Side-chain replacements in an antibody Fv directed at a carrier domain

The starting design is an antibody Fv modelled against a carrier domain-containing protein from Pseudonocardiaceae. All structures and binding outcomes described here come from computation, and none has been measured.

Target sequence: MTTRPGTRDEVFAEISTMLLRVLDQYGLEDVEITADTTFHEDLGLESIDLVTVGSMLTERYGHTVNLAAFLADLDLDEIIGLRVSLLVDFVLSQLSSTVTAER

Starting design: VH: QVQLVQSGAEVKKPGASVKVSCKASGYTFDFDYIHWVRQAPGQGLEWMGWILVLDGPTNYAQKVQGRVTMTADTSTSTAYMDLRSLRSDDTAVYYCARKDDDTGGLVWGQGTTVTVSS VL: DIVMTQTPLSLSVTPGQPASISCKSSQSVVYGDSETYLYWYLQKPGQPPQLLIYEASNRASGVPDRFSGSGSGTDFTLKISRVEAEDVGIYYCMQSFESPYTFGQGTKVEIK

The two are predicted to dock like this:
């Protein structure tokens, strides 16, 4: 069980690594990812890829990090425009809550 | 018990490069961060950067950006810090440190003295 | 860059007396309501730094309970309730809230 909250820079690096692994499945290498990078428009990823990323997030951070539940509160335009920074902020909020709850 | 064992002391001339190694014992690298921190003689601690060792990104302090490369070899559980274009003010003890997932704090290697002199 | 300012820079303490070290950050190192990216290290003579306090107030494993950390936002304090000879060294605070991660200047603690 992961009990330490990650720093913003660390969570960003970990999410970027997950995204690069997904992109590698499509043969895309040397892709640059920034906080403002969009999931769909910039990376060309689709809803099936969000399921893959969600699974990676749950595996790395635990079951309290549930991307599907997070996305359920967003409308279509918000999902299409999903930025890496929003994903980072989501993970950080869930890690902080998990650590607090377990103390 | 995790221990970090660093390579031995180095004496270099200005303009040369140095590559310091940091071998982890007691585990194989996984989703680990290895930090590098240096300490000039009689001075405080200066963070140089970290590497997320499993094919992950690096994050370098701006002061050393462009002169430093941090790498890792997961098959040998060894991290490396390569500092190029050395100057006399790079004389320092160079520490590697692993971030502990439970505390978020650093667990430090023994240090590697690098002396840069004409 | 977040500047970490420690006071005092040097401290001479009679054995058994308390000591207090201040660390002030140039901006908040707290994320949201709860996560504090503030750490304290002790570097004993001839040794690498070792973790004393994580997340401002939690003692690392094996650290005596005479060490305590407190503070929030930008103002943090390390206290040693009764200084012993083995506590001699240089104490550093560190923030890991944002890159570059930065240390205070260090506080040298000596026995008087």
């Amino acid at each position: 069980m992961t009990t330490r909250p990650g720093t913003r820079d660390e969570v960003f690096a970990e999410i970027s690594t997950m995204l690069l692994r997904v992109l590698d499945q499509y043969g895309l290498e040397d892709v640059e990812i920034t906080a403002d990078t969009t999931f769909h428009e910039d990376l060309g990823l689709e809803s099936i890829d969000l399921v893959t990323v969600g699974s990676m997030l749950t595996e790395r951070y635990g079951h309290t990090v549930n991307l599907a539940a997070f996305l359920a509160d967003l409308d279509l335009d918000e999902i299409i425009g999903l930025r890496v920074s929003l994903l980072v902020d989501f993970v950080l909020s869930q890690l902080s809550s998990t650590v607090t709850a377990e103390r | 018990q995790v221990q970090l064992v660093q390579s031995g002391a180095e004496v270099k001339k200005p303009g040369a490069s140095v590559k310091v190694s940091c071998k982890a014992s007691g585990y194989t690298f996984d989703f680990d961060y290895i930090h590098w921190v240096r300490q000039a003689p009689g001075q405080g601690l200066e963070w140089m950067g970290w590497i997320l060792v499993l094919d992950g990104p690096t994050n370098y302090a701006q002061k050393v950006q462009g002169r430093v490369t941090m790498t890792a070899d997961t098959s040998t559980s060894t991290a490396y810090m390569d500092l190029r274009s050395l100057r006399s003010d790079d004389t320092a003890v160079y520490y590697c440190a692993r971030k502990d997932d439970d505390t978020g704090g650093l667990v430090w290697g023994q240090g590697t003295t690098v002396t840069v002199s004409s | 860059d977040i500047v970490m300012t420690q006071t005092p820079l040097s401290l001479s303490v009679t054995p058994g007396q308390p000591a207090s070290i201040s660390c002030k950050s140039s901006q908040s190192v707290v994320y949201g309501d709860s996560e504090t990216y503030l750490y304290w290290y002790l570097q004993k003579p001839g040794q690498p730094p070792q973790l004393l306090i994580y997340e401002a107030s939690n003692r690392a494993s094996g650290v005596p309970d005479r060490f305590s950390g407190s503070g929030s936002g930008t103002d943090f304090t390390l206290k040693i309730s009764r200084v012993e000879a083995e506590d001699v060294g240089i104490y550093y605070c560190m923030q890991s809230f944002e890159s570059p991660y930065t240390f205070g200047q260090g506080t040298k603690v000596e026995i008087k």

Binder residues are labelled HC (heavy chain) or LC (light chain) and numbered sequentially along each chain. The heavy chain lies against an acidic stretch of target helix bearing Asp9, Glu10, Ala13 and Glu14, and also reaches target Arg4 and Arg60. The light chain meets the preceding target loop, Pro5 to Thr7, along with Asp9 and Leu92. Each step is compared with the parent sequence, meaning the best design up to that point.

1. HC K99D reverses the charge of a CDR-H3 lysine that forms a salt bridge with target Glu10 and lies near target Arg4. The replacement is predicted to destabilize the complex severely. No reliable binding geometry emerges, but the likely cause is that an attraction to Glu10 becomes a repulsion.

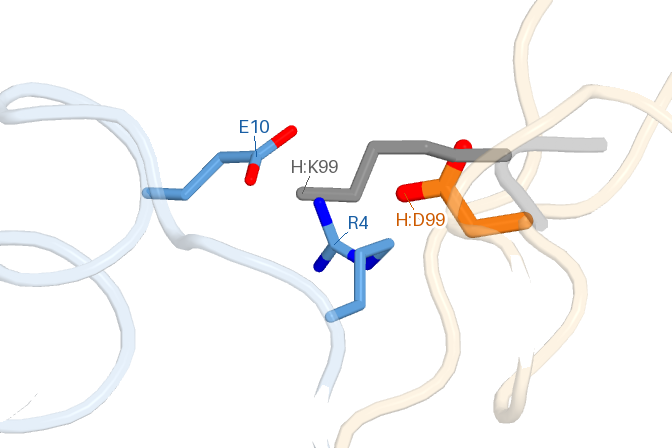
HC K99D, with the old side chain in gray, the new one in orange, and target Arg4 and Glu10 in blue. Only one of the repeated predictions is pictured each time, with dashes for its possible hydrogen bonds; the description keeps to bonds found in a majority of the models.

2. HC W50K puts lysine in place of a CDR-H2 tryptophan that rests on target Asp9, Glu10 and Ala13. Computed binding goes down sharply, and the Fv cannot be placed with confidence. Even beside acidic residues, a flexible cation seems a poor substitute for the broad indole ring.

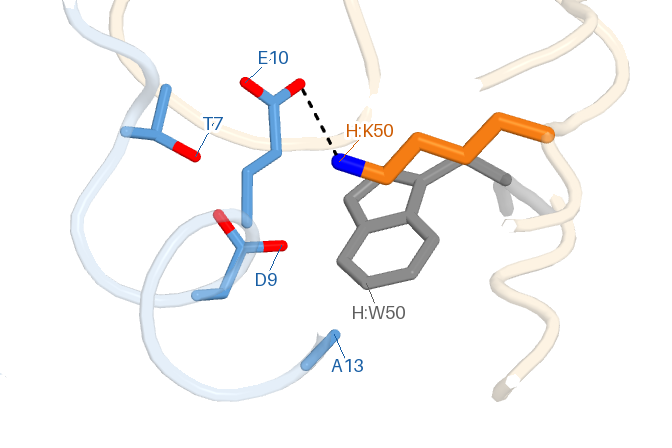
HC W50K beside target Thr7, Asp9, Glu10 and Ala13.

3. HC F31G removes a CDR-H1 ring that touches target Glu14 and Arg60. The replacement is predicted to be tolerated, without gain, and the parent sequence stands. Glycine makes no lasting contact, and HC Tyr33 loses its packing against Glu14 and its hydrogen bond to the target Glu10 backbone. The contacts do not explain why these losses cost so little.

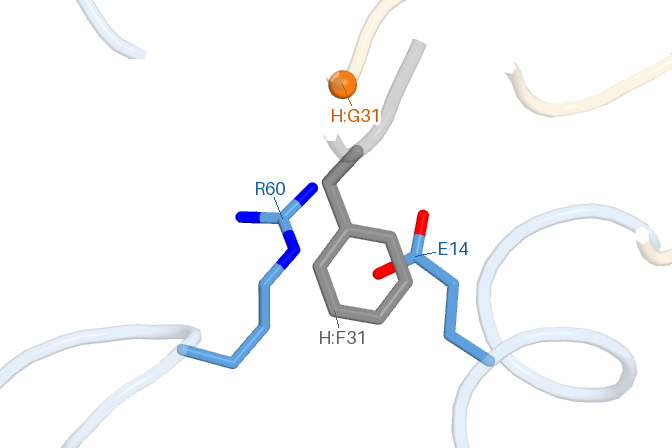
HC F31G with target Glu14 and Arg60.

4. HC Y33N shortens a CDR-H1 residue that lies against target Glu10 and Glu14, hydrogen bonding to Glu14 and to the Glu10 backbone. The variant underperforms badly in silico. Its bound arrangement is uncertain; asparagine is probably too small to supply the packing of the ring.

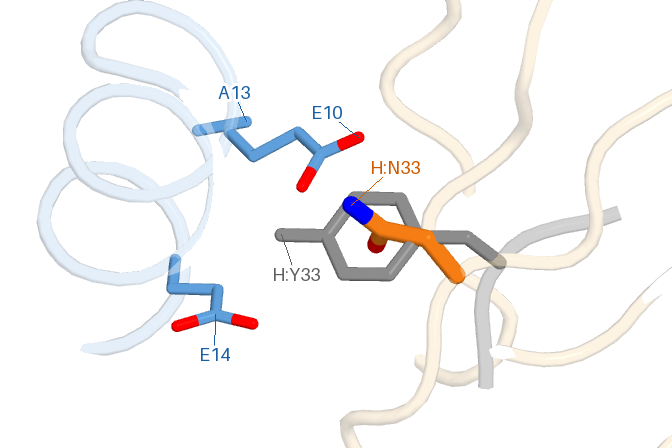
HC Y33N near target Glu10, Ala13 and Glu14.

5. HC D55S replaces a CDR-H2 aspartate that has no consistent target contact. Computed binding goes up markedly, and the variant becomes the parent sequence. The serine sits against target Thr17 and hydrogen bonds to it. Elsewhere, HC Asp30 meets target Arg21, HC Asn59 meets target Asp9, and HC Asp101 gains a salt bridge with target Arg60. Trading a carboxylate for a small hydroxyl may let the loops settle against the acidic helix.

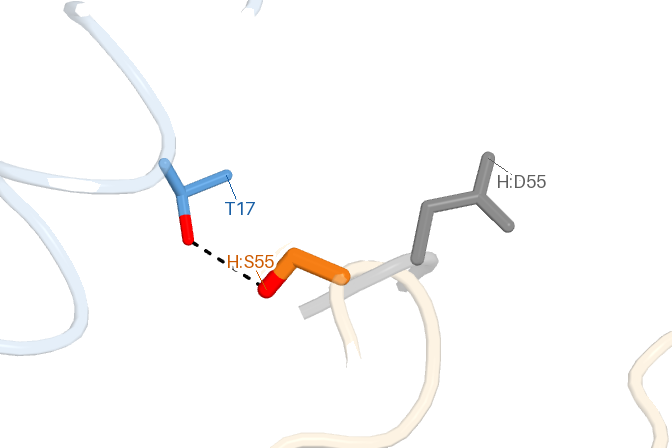
HC D55S and target Thr17.

6. HC W50M substitutes methionine for the indole covering target Asp9, Glu10 and Ala13. This is predicted to be highly damaging, and no dependable model of the complex results. Hydrophobic character alone appears insufficient, which suggests that the size and flatness of the ring matter.

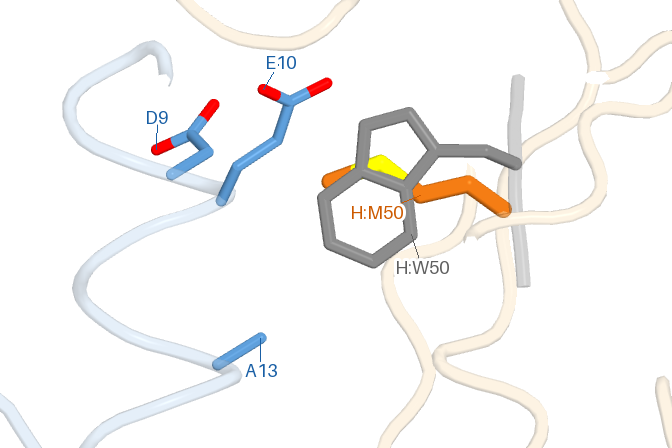
HC W50M with target Asp9, Glu10 and Ala13.

7. HC D30W exchanges a CDR-H1 aspartate, now salt-bridged to target Arg21, for tryptophan. The replacement is expected to hurt. The indole contacts target Thr17 and Arg21, and HC Trp50 gains a hydrogen bond to target Glu10, but these apparently fail to repay the lost charge pair.

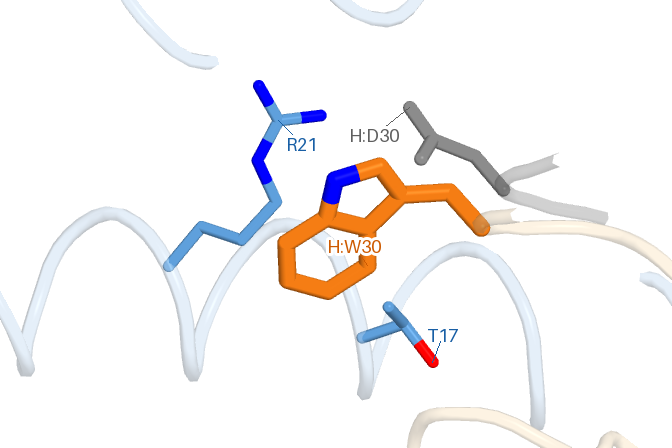
HC D30W beside target Thr17 and Arg21.

8. HC Y33F removes the hydroxyl from the tyrosine that packs and hydrogen bonds at target Glu10 and Glu14. Computed binding is essentially unchanged, so the parent sequence keeps tyrosine. Phenylalanine still covers both glutamates and also touches target Ala13, while neighbouring contacts are both gained and lost. Taken with step 4, this suggests that the ring matters more than its hydrogen bonds.

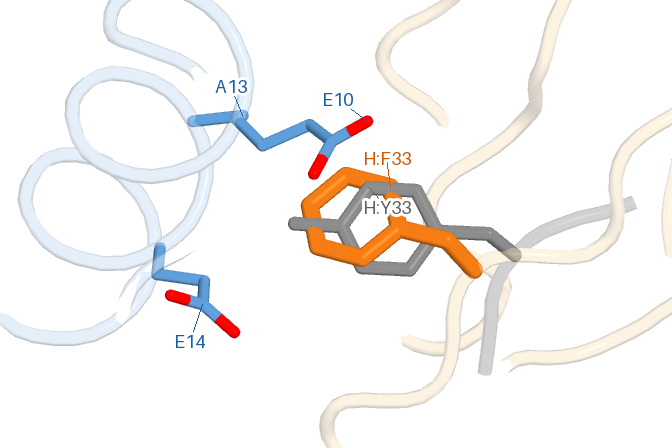
HC Y33F with target Glu10, Ala13 and Glu14.

9. HC F29S places serine at a CDR-H1 position where phenylalanine makes no persistent contact with the target. The variant outperforms the parent sequence in silico and is carried forward. The serine only grazes target Arg60, too little to explain the gain; an effect on the shape of the loop is possible.

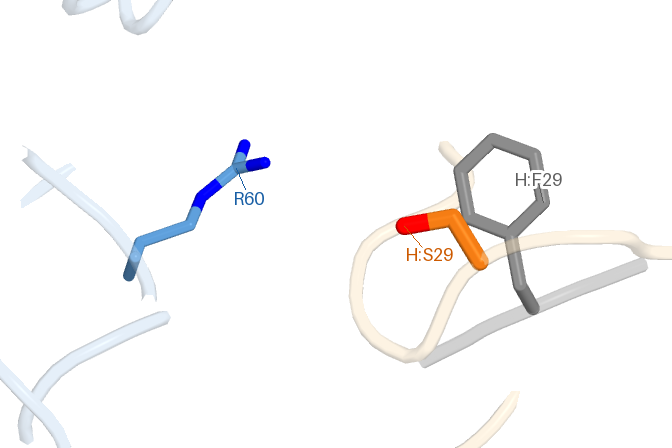
HC F29S and target Arg60.

10. HC L52K and LC S96L are made together. The CDR-H2 leucine lies on target Ala13 and Glu14, while the CDR-L3 serine just brushes target Thr7. The pair is predicted to destabilize the complex greatly, leaving no trustworthy bound structure. A charge over Ala13 or added bulk near Thr7 could be responsible, but their effects cannot be separated.

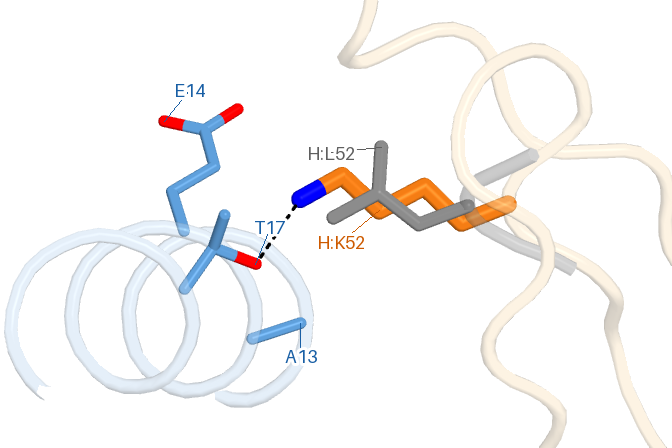
HC L52K near target Ala13, Glu14 and Thr17.

11. HC W50D introduces aspartate where tryptophan spans target Asp9, Glu10 and Ala13. Computed binding goes down steeply. The new carboxylate sits near that of Glu10, and the salt bridge from HC Asp101 to target Arg60 disappears. Repulsion probably contributes, but positive, neutral and negative replacements all fare poorly here, pointing to loss of the indole as the common cause.

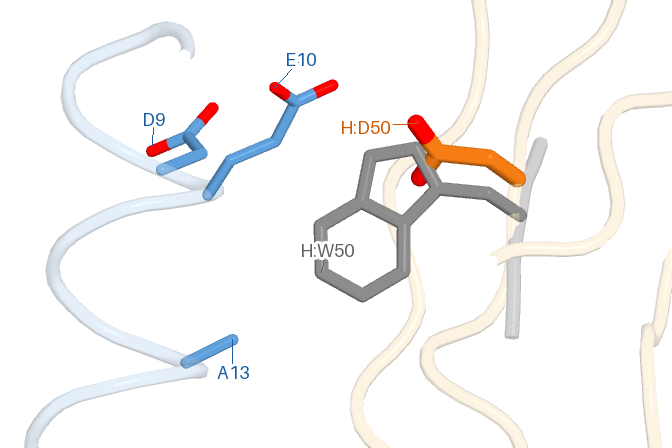
HC W50D beside target Asp9, Glu10 and Ala13.

12. HC S55G deletes the side chain that touches and hydrogen bonds to target Thr17. The change is predicted to be damaging. Glycine has no stable contact, and the links from HC Asp30 to target Arg21 and from HC Asp101 to target Arg60 lapse. The gain in step 5 therefore seems to owe something to serine itself, beyond the removal of a charge.

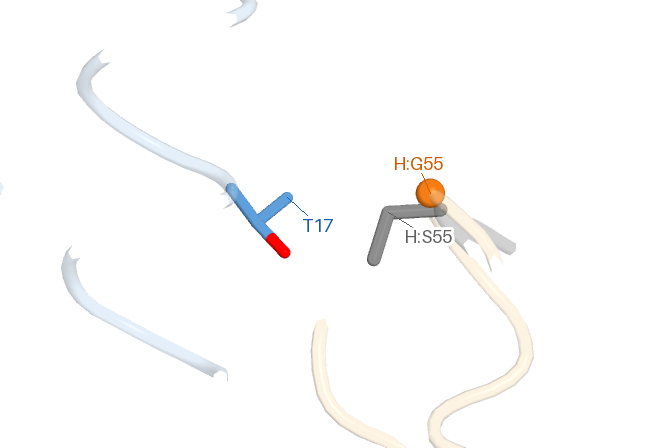
HC S55G with target Thr17.

13. HC F31V puts valine in place of a ring that now contacts target Glu14, Thr17, Met18 and Arg60. In silico, the variant underperforms by a wide margin. Valine reaches only Glu14 and Arg60, and HC Asp30 and HC Asp101 lose their arginine partners, although LC Glu35 gains contact with target Pro5. Since glycine is tolerated in step 3, size alone is no explanation. The ring may matter more in this parent sequence, or branched valine may suit the loop poorly.

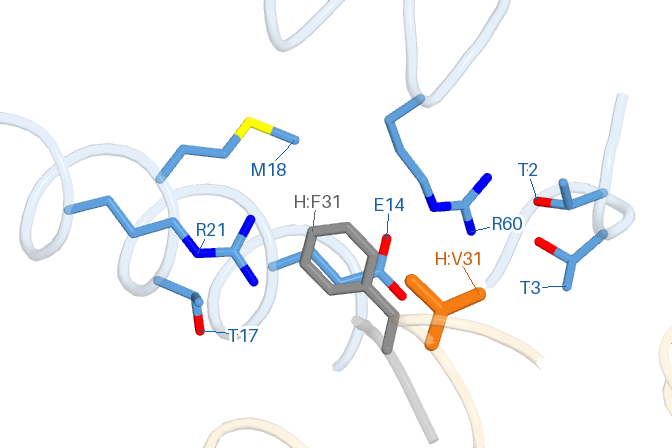
HC F31V with target residues including Glu14, Thr17, Met18, Arg21 and Arg60.

14. HC F31W enlarges the same ring, while LC Y31L replaces a CDR-L1 tyrosine resting on target Leu92 and Ser96. Together they are predicted to be tolerated but bring no advantage, and neither is retained. Tryptophan keeps the contacts with target Glu14, Thr17, Met18 and Arg60, and leucine touches target Pro5 and Ser96. Preserved aromatic packing would fit this result, though opposing effects could also cancel.

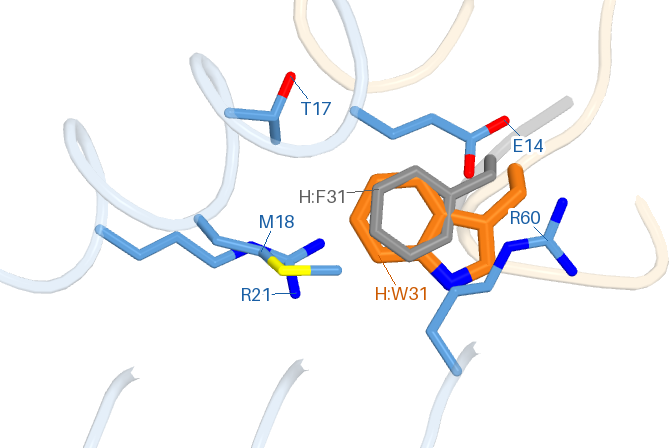
HC F31W among target Glu14, Thr17, Met18, Arg21 and Arg60.

15. LC Y101W replaces a CDR-L3 tyrosine that hydrogen bonds to target Glu10. Computed binding goes down. Tryptophan scarcely reaches Glu10, and HC Asp30 leaves target Arg21, while LC Glu35 picks up target Pro5. The larger ring probably cannot present a donor where the hydroxyl does.

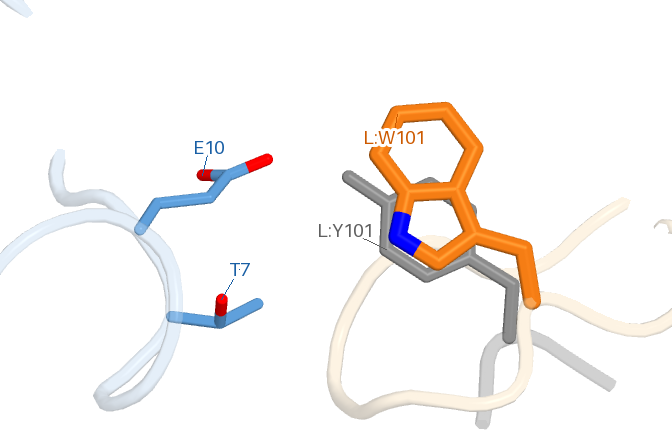
LC Y101W beside target Thr7 and Glu10.

16. HC Y33F is combined with LC S99N. The tyrosine packs and hydrogen bonds at target Glu10 and Glu14, and the CDR-L3 serine hydrogen bonds to target Asp9. The combination is predicted to be advantageous, and both replacements enter the parent sequence. Phenylalanine stays against the glutamates, asparagine contacts and hydrogen bonds to target Thr7, and LC Tyr101 gains packing against Glu10. The neutral result of step 8 hints at a role for asparagine, but that parent sequence differs, so the credit belongs to the pair.

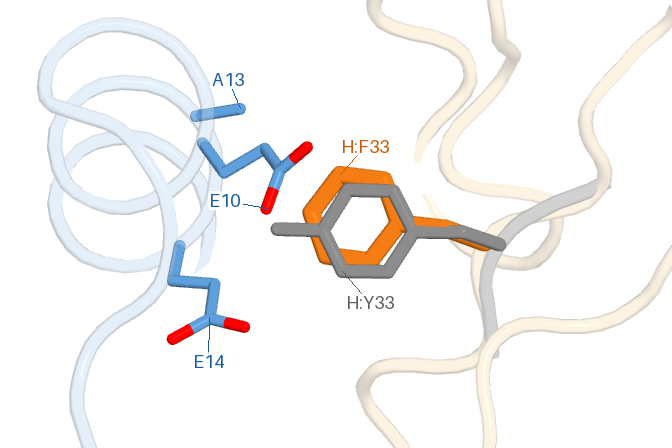
HC Y33F alongside target Glu10, Ala13 and Glu14.

17. HC D102K reverses a CDR-H3 charge in marginal contact with target Met1 and Arg4, while LC N99S removes the asparagine bonded to target Thr7. Computed binding stays about level, and the parent sequence is kept. The lysine finds no regular partner, the serine bonds to target Asp9 again, and HC Trp50 shifts its hydrogen bond from target Glu10 to Asp9. The two polar arrangements may be comparable, unless the lysine masks a difference.

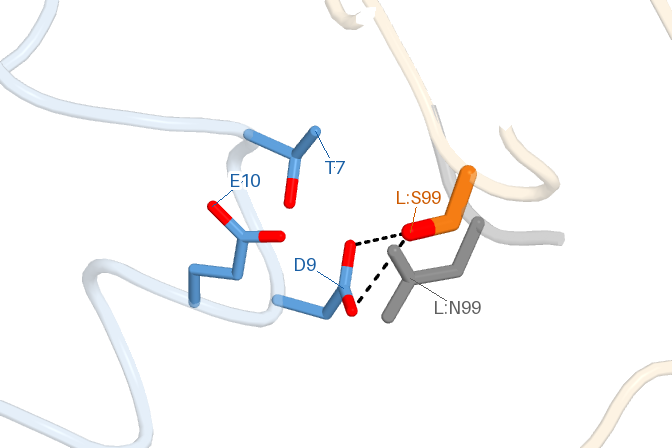
LC N99S with target Thr7, Asp9 and Glu10.

The best design overall is that of step 16, carrying HC F29S, HC Y33F, HC D55S and LC S99N. It far outperforms the starting design in silico, and its interface is modelled with confidence.

Final design: VH: QVQLVQSGAEVKKPGASVKVSCKASGYTSDFDFIHWVRQAPGQGLEWMGWILVLSGPTNYAQKVQGRVTMTADTSTSTAYMDLRSLRSDDTAVYYCARKDDDTGGLVWGQGTTVTVSS VL: DIVMTQTPLSLSVTPGQPASISCKSSQSVVYGDSETYLYWYLQKPGQPPQLLIYEASNRASGVPDRFSGSGSGTDFTLKISRVEAEDVGIYYCMQSFENPYTFGQGTKVEIK

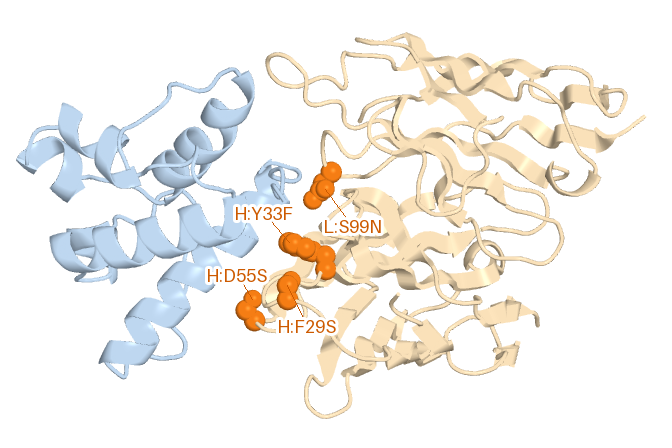
The whole final complex, with the target in pale blue, the binder in pale orange and the side chains that differ from the start as orange spheres.

The predictions favor a binder that covers the target's acidic helix with aromatic rings. These are HC Trp50 over target Asp9, Glu10 and Ala13, phenylalanine or tyrosine at HC 33 over Glu10 and Glu14, and phenylalanine, or possibly tryptophan, at HC 31 against Glu14, Thr17, Met18 and Arg60. HC Leu52 and HC Pro57 add nonpolar contact at target Ala13.

Around these rings, the models favor matched polar partners. HC Lys99 and LC Tyr101 engage target Glu10, HC Ser55 bonds to target Thr17, and LC Asn99 bonds to target Thr7, though serine may also serve at LC 99. Acidic side chains belong opposite the target's arginines: HC Asp30 at Arg21, HC Asp101 at Arg60, and LC Glu35 and LC Glu55 at Arg4. Serine is preferred to phenylalanine at HC 29, for reasons the contacts leave open.

The same predictions argue against aspartate at HC 50, 55 or 99, loss of the ring at HC 33 or 50, valine at HC 31, glycine at HC 55, and HC L52K combined with LC S96L. They also disfavor trading a well-placed salt bridge or hydrogen bond for the bulk of tryptophan, as at HC 30 and LC 101.